# Shaping a minibinder against a bacterial peroxiredoxin

A surface made largely of polar side chains and exposed backbone poses a chemical problem: water already satisfies those groups, so a binder must compensate for each hydrogen bond it displaces. This site on a bacterial thioredoxin-dependent peroxiredoxin combined such groups with an acidic patch and a few hydrophobic residues. All structures and outcomes described here were computed, and only experiments could confirm them.

Target sequence: MNKLKIGDLAPYFSLLNQHNEQISLQDFQGKKVLVYFYPKALTPGCTTQACQLRDNKTKFDNLNIIILGISPDSPSKLTNFMQKKNLNFILLSDEDHNVAEQFGVWGEKKFMGKTYNGIHRISFLIDETGKIEYIFEKFKTKDHHQVVLDYLNQ

Starting minibinder, 71 residues: GPALSKAEEKRVYNELRKFSRPELRKILAAARADAKRVNELAQGASDPDPYFRIIATLDQIRQIIRRILRQ

Co-folded model of the target and the binder:
């Protein structure tokens, strides 16, 4: 599996959002983009992470940061997630986990003794030119937003 | 924004629905592999924009195939 490094061109993608609109990475040219991956809408960890980003959205806006949350959920499940948790940023549907694979975040996981493939919670900051600026691998769902903000405010 | 116009999307949908479900799964797998390969080529390109247009088209084709398979 390819490993992305700082300075690499981010894998390009065009995905449907929670409104069934086609969103491409190029749509945000000239701004930094935080791409974060999560396994499944409305599960406890994923909800905590999304709500923390929601509550701090103004801080990201003031820094000119676009937030893209990517999961294997269908567009309709993402609509439900947004509505139930009053989310205020873009959610993208990667139903066949193709984008997750290209970012290197789809892989082996273990739960209660079983092995399966799934999403590892890794986030990527993409610079204004589309290149990987930083990779966030170490965080808890409750502090992910602050880990990113601490980096951005250094 | 979409790589395929609405007219192009309708034409592609109509052509793809002529295939059997196993054939569609093979086309889906090929489009996934192609998107990955084109992204790898874009890494080395001085101008990645033509590659981006191809990837966006492939992403949209995969989405159309998945729509057909849900029917």
């Amino acid at each position: 599996m390819n490993k992305l490094k700082i300075g690499d061109l981010a894998p390009y993608f065009s995905l449907l959002n929670q409104h069934n609109e086609q969103i491409s990475l190029q749509d945000f040219q000239g701004k930094k983009v935080l791409v974060y991956f999560y396994p499944k809408a409305l599960t406890p960890g994923c909800t905590t992470q999304a709500c923390q980003l929601r509550d701090n959205k103004t801080k990201f806006d003031n820094l000119n940061i676009i937030i893209l949350g990517i999961s294997p959920d269908s567009p309709s499940k993402l609509t439900n997630f947004m509505q139930k948790k009053n989310l205020n940023f873009i959610l993208l549907s990667d139903e066949d986990h193709n984008v997750a694979e290209q970012f290197g975040v789809w892989g082996e996981k273990k739960f209660m003794g079983k092995t399966y493939n799934g999403i590892h919670r890794i986030s990527f900051l993409i610079d204004e030119t589309g290149k990987i600026e930083y990779i966030f691998e170490k965080f808890k769902t409750k502090d992910h937003h602050q880990v990113v903000l601490d980096y951005l405010n250094q | 924004g979409p790589a395929l116009s609405k007219a192009e999307e309708k034409r592609v949908y109509n052509e793809l629905r002529k295939f059997s479900r196993p054939e569609l799964r093979k086309i889906l797998a090929a489009a996934r592999a192609d998107a990955k390969r084109v992204n790898e080529l874009a890494q080395g390109a001085s101008d990645p924009d033509p590659y981006f247009r191809i990837i966006a088209t492939l992403d949209q084709i995969r989405q159309i195939i998945r729509r057909i398979l849900r029917q």

The binder met the target through helices 2 and 3 and its N-terminal loop. Each variant was made from the current lead, the best design up to that point, and compared with it. Replacements always refer to binder residues.

## 1. R66F

The R66F variant ranked better and became the current lead. On helix 3, arginine had formed a salt bridge with target E95. Phenylalanine instead packed against target E95 and D96, while binder Q63 gained contact with target L15. Exposed salt bridges compete with water, so nonpolar packing may have been worth more here.

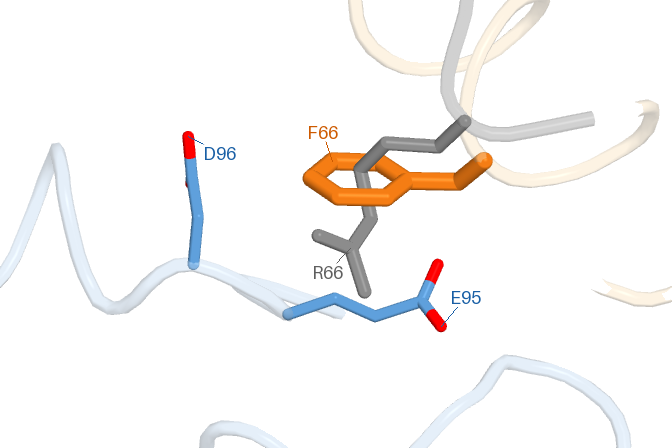
R66F beside target E95 and D96, with the old side chain gray, the new one orange and target residues blue. Dashes in these pictures mark polar contacts in a single prediction; a bond that most other predictions lack is treated as absent in the text.

## 2. G1N and R62H

Together, G1N and R62H ranked far worse. On helix 3, histidine reduced the salt bridge with target D96 to a hydrogen bond and lost the packing against target N98. The binder's first residue also lost its backbone hydrogen bonds to target S24 and D27. Either replacement could have been responsible.

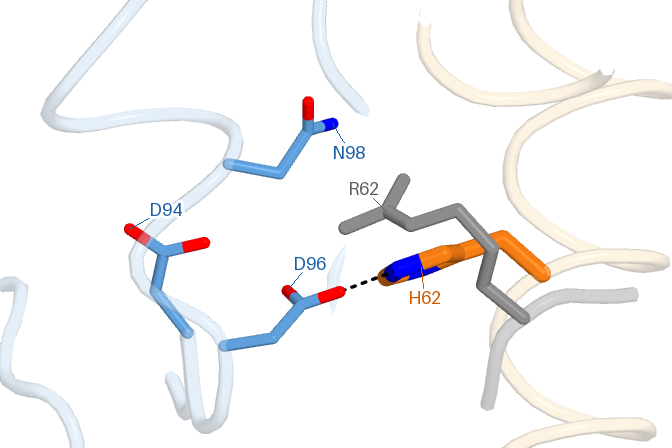
R62H with target D94, D96 and N98.

## 3. K36L

K36L left the ranking about the same and was not kept. Leucine at this helix 2 position lay against target Q102 as lysine had, suggesting that this contact did not require a charge.

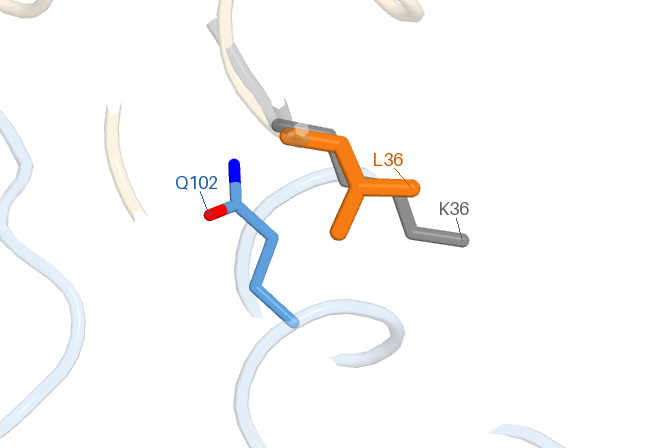
K36L next to target Q102.

## 4. K36R

With K36R, the variant ranked about level with the current lead, which stayed in place. Arginine still touched target Q102 and added packing and a salt bridge with target E101. An extra ion pair thus brought no evident gain.

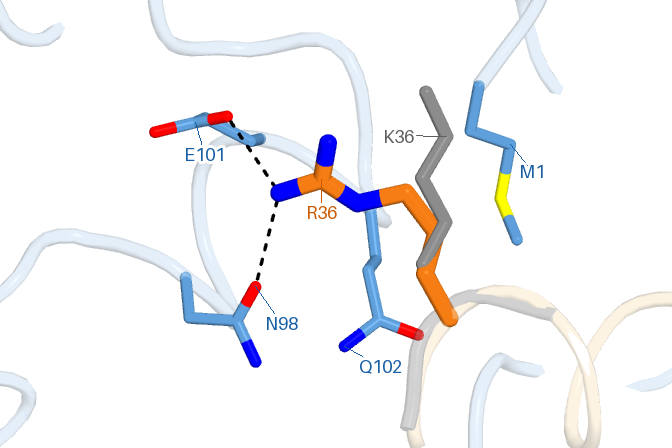
K36R near target N98, E101 and Q102.

## 5. R62Y

R62Y ranked far worse. Tyrosine packed against target D96 and hydrogen-bonded to it, but the salt bridge and the contact with target N98 disappeared. Binder G1, P2 and R32 lost contacts too. Like the histidine variant, this suggested that position 62 needed arginine's charge and reach.

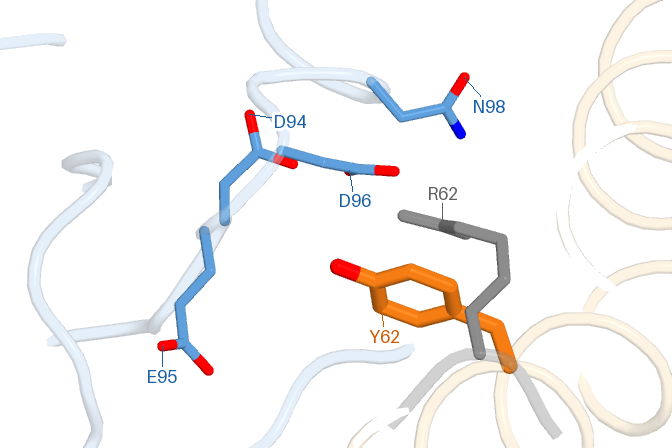
R62Y among target D94, E95, D96 and N98.

## 6. D49L and I55V

The pair D49L and I55V ranked better, and both were carried forward. Their helix 3 contacts hardly changed: position 49 still grazed target Q26, and valine rested on target Y12 as isoleucine had. The contacts did not explain the gain, and neither replacement could be credited alone.

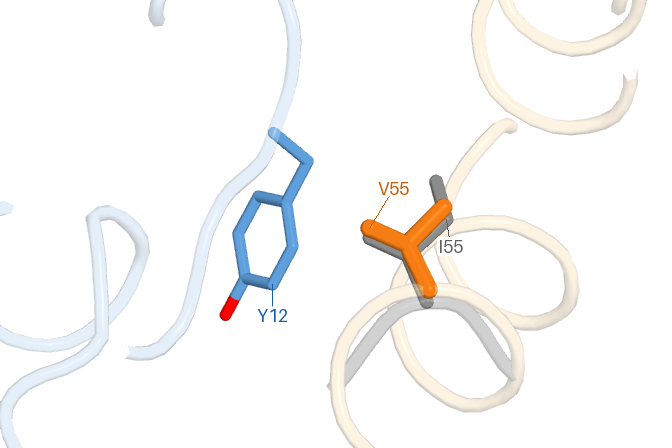
I55V against target Y12.

## 7. P48M

P48M made little difference to the ranking, so proline stayed. Both side chains, early in helix 3, packed against target L9, and methionine's greater length apparently added nothing.

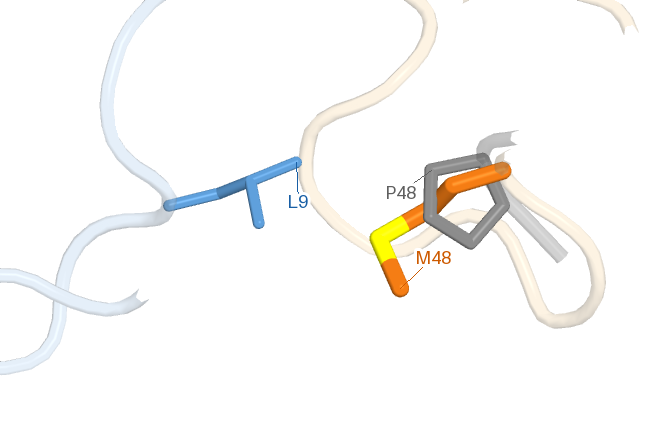
P48M beside target L9.

## 8. D59W

The variant carrying D59W ranked far worse. From the middle of helix 3, aspartate had hydrogen-bonded to the backbone of target S14. Tryptophan bonded to the target Y12 backbone instead and spread over target F13, S14, L15, N98 and V99, while binder G1, P2 and R32 lost contacts. The bulky ring may have gained local packing at the expense of the overall fit.

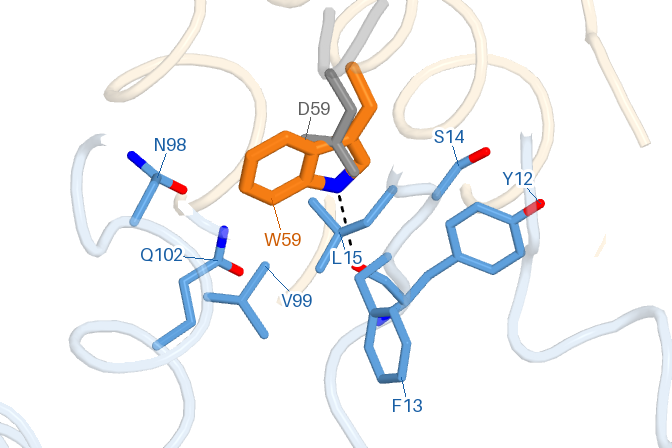
D59W with target Y12 through L15, N98 and V99.

## 9. R32K

R32K ranked about the same and was not adopted. On helix 2, lysine preserved the hydrogen bond to the target D96 backbone, the packing on target D96 and N98, and the salt bridge with target E101. Only the bridge to D96 was lost, and it appeared dispensable from this position.

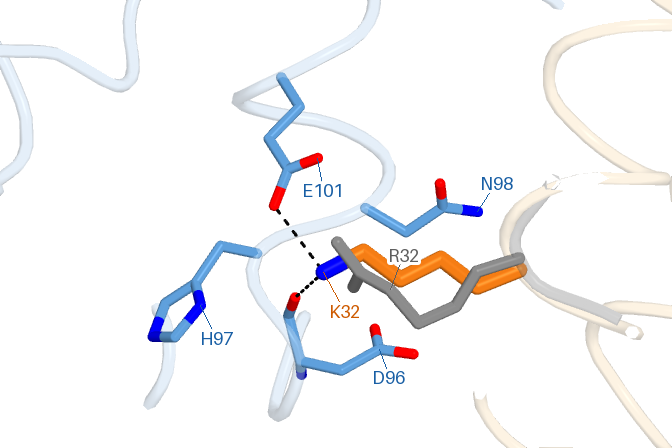
R32K facing target D96, H97, N98 and E101.

## 10. A56G and F66L

Combining A56G with F66L gave a variant that ranked better and became the current lead. Leucine kept the packing on target D96 but released target E95, while position 56 on helix 3 still only brushed target Y12 and S14. Binder Q63 traded its hydrogen bond with target Q22 for one with the target L16 backbone and packed on target L15. Smaller side chains may have let the helix settle differently, though their separate effects were unknown.

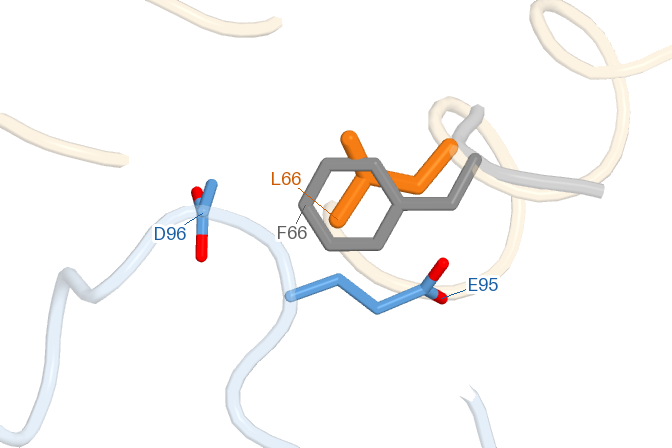
F66L beside target E95 and D96.

## 11. K36S and L66R

K36S with L66R ranked worse. In the current lead, binder K36 formed a salt bridge with target E101, whereas serine touched only target Q102. Arginine restored the bridge to target E95, but binder Q63 lost its contacts with target L15 and L16. The result fitted a nonpolar preference at position 66, although serine could also have contributed.

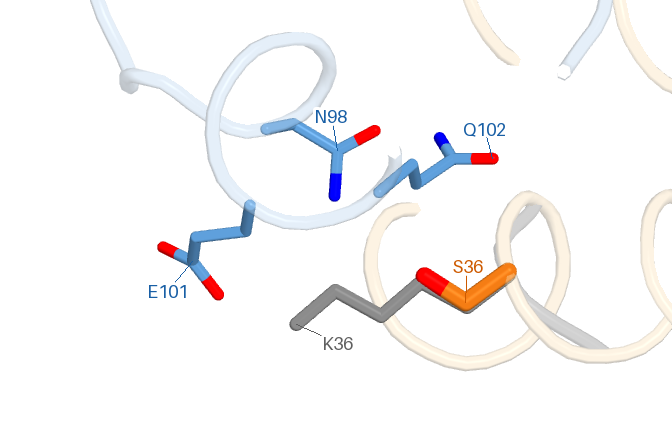
K36S near target N98, E101 and Q102.

## 12. L28R and R32H

After L28R and R32H, the ranking was essentially unchanged, and neither was kept. On helix 2, leucine had scarcely reached target D96, but the new arginine formed a salt bridge with it. Histidine gave up position 32's salt bridges and hydrogen-bonded to target N98 and E101. One replacement may have offset the other.

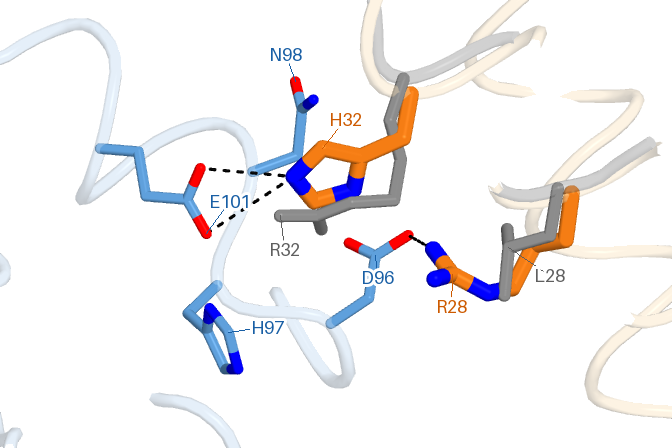
R32H and L28R with target D96, H97, N98 and E101.

## 13. A35R and V55K

The A35R and V55K variant ranked far worse, and its position on the target could not be predicted reliably. In the current lead, A35 on helix 2 lightly touched target N98 and Q102, and binder V55 packed on target Y12. Long, charged side chains may have fitted poorly at either spot.

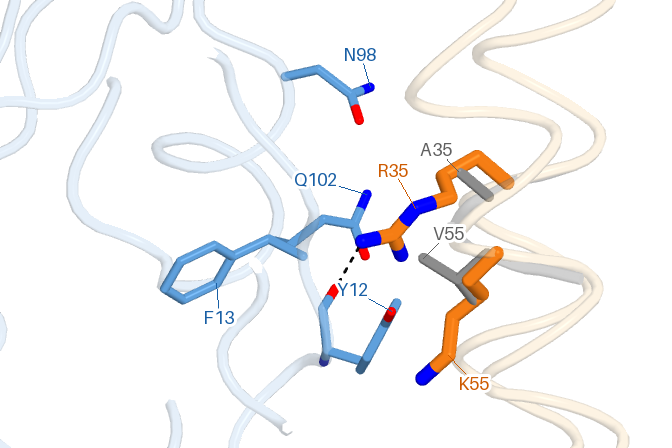
A35R and V55K with target Y12, F13, N98 and Q102.

## 14. N39I and P48V

Introducing N39I and P48V made the design rank worse. On helix 2, asparagine had hydrogen-bonded to the target Y12 backbone and to target Q102, which isoleucine's hydrocarbon side chain could not do. Valine also lost most of proline's contact with target L9. Either loss could have mattered.

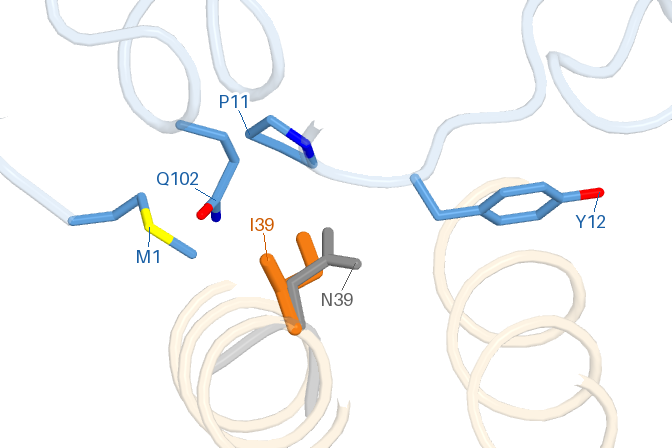
N39I beside target P11, Y12 and Q102.

## 15. L49F

L49F ranked roughly even with the current lead, so leucine remained. Both side chains only skimmed target Q26, suggesting that a ring had little to engage at this edge.

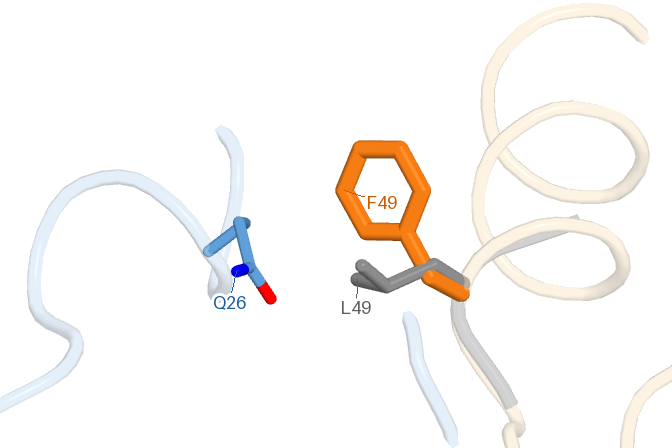
L49F near target Q26.

## 16. N39Q and Q43F

Paired, N39Q and Q43F ranked worse. Glutamine reproduced asparagine's contacts. One turn along helix 2, phenylalanine packed on target L9 and P11 but lost the hydrogen bond to the L9 backbone. That bond was a plausible cause, although binder K36 also lost its salt bridge with target E101, and neither replacement was tested alone.

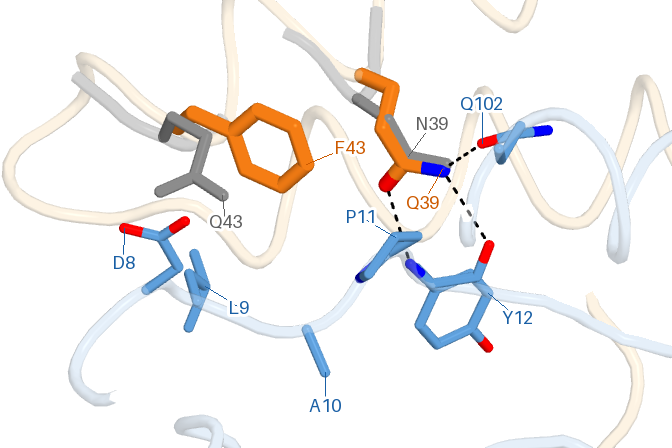
N39Q and Q43F along target L9, P11, Y12 and Q102.

## 17. N39D and R62P

N39D plus R62P ranked far worse, with no dependable model of the complex. Aspartate lacks the hydrogen-bond donor that asparagine had offered near target Y12 and Q102. Proline cannot form arginine's salt bridge with target D96 and tends to break helices. Either change might have disrupted the interface.

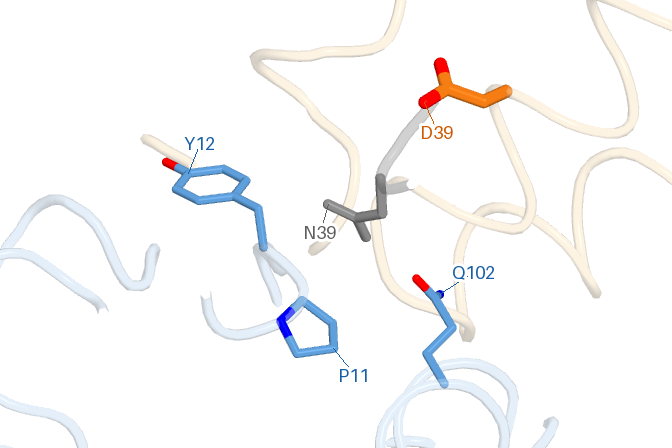
N39D, with the variant superimposed on the current lead's pose, near target P11, Y12 and Q102.

## 18. R32K and L66K

With R32K and L66K, the design ranked far worse. Binder K32 kept the salt bridge with target E101 but lost the bridge and packing with target D96. Position 66 also left D96, touching target E95 instead. Because R32K alone had been tolerated in an earlier lead, L66K or the combination was the likelier cause.

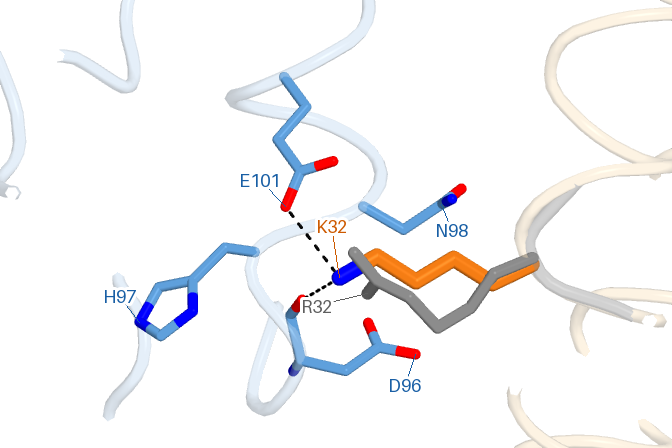
R32K with target D96, H97, N98 and E101.

## 19. L49S and V55L

The replacements L49S and V55L together ranked far worse. Serine made no persistent target contact, and leucine still packed on target Y12. Farther away, binder G1 lost its hydrogen bonds to target S24 and D27. The binder may have shifted, but the local contacts did not explain so large a drop.

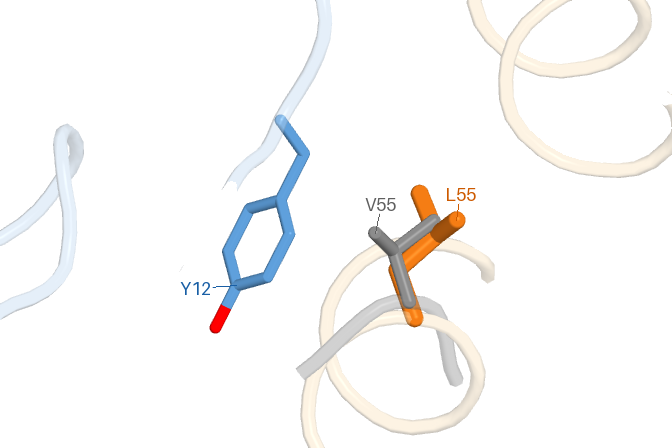
V55L against target Y12.

## The resulting design

Variant 10 was the best overall, carrying D49L, I55V, A56G and R66L relative to the start. It ranked far better than the starting design, and its interface was predicted with confidence.

Final sequence: GPALSKAEEKRVYNELRKFSRPELRKILAAARADAKRVNELAQGASDPLPYFRIVGTLDQIRQIILRILRQ

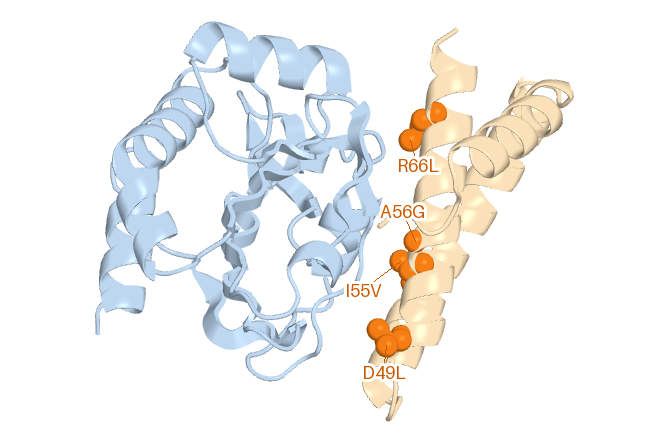
The final complex, with the target pale blue, the binder pale orange and side chains that differ from the start as orange spheres.

## What this target wants from a binder

At the acidic patch, the predictions favored arginine at binder position 62, paired with target D96, and a nonpolar residue such as leucine at 66. Binder positions 32 and 36 were more forgiving, accepting lysine at 32 and leucine or arginine at 36.

Along the target's exposed backbone, the favored design used polar side chains: binder Q43 reached target L9, N39 reached Y12, D59 reached S14, and Q63 reached S14 and L16. Binder P48, F52 and V55 supplied hydrophobic cover for target L9 and Y12, though F52 and Q63 were never varied. Binder L49 and V55 were favored as a pair, as were G56 and L66.

The predictions argued most directly against tyrosine at binder position 62 and tryptophan at 59. Paired replacements also cautioned against returning a positive charge to 66, enlarging or charging V55, and removing the hydrogen bonds at 39 and 43. Added salt bridges or broader packing did not reliably improve predicted binding.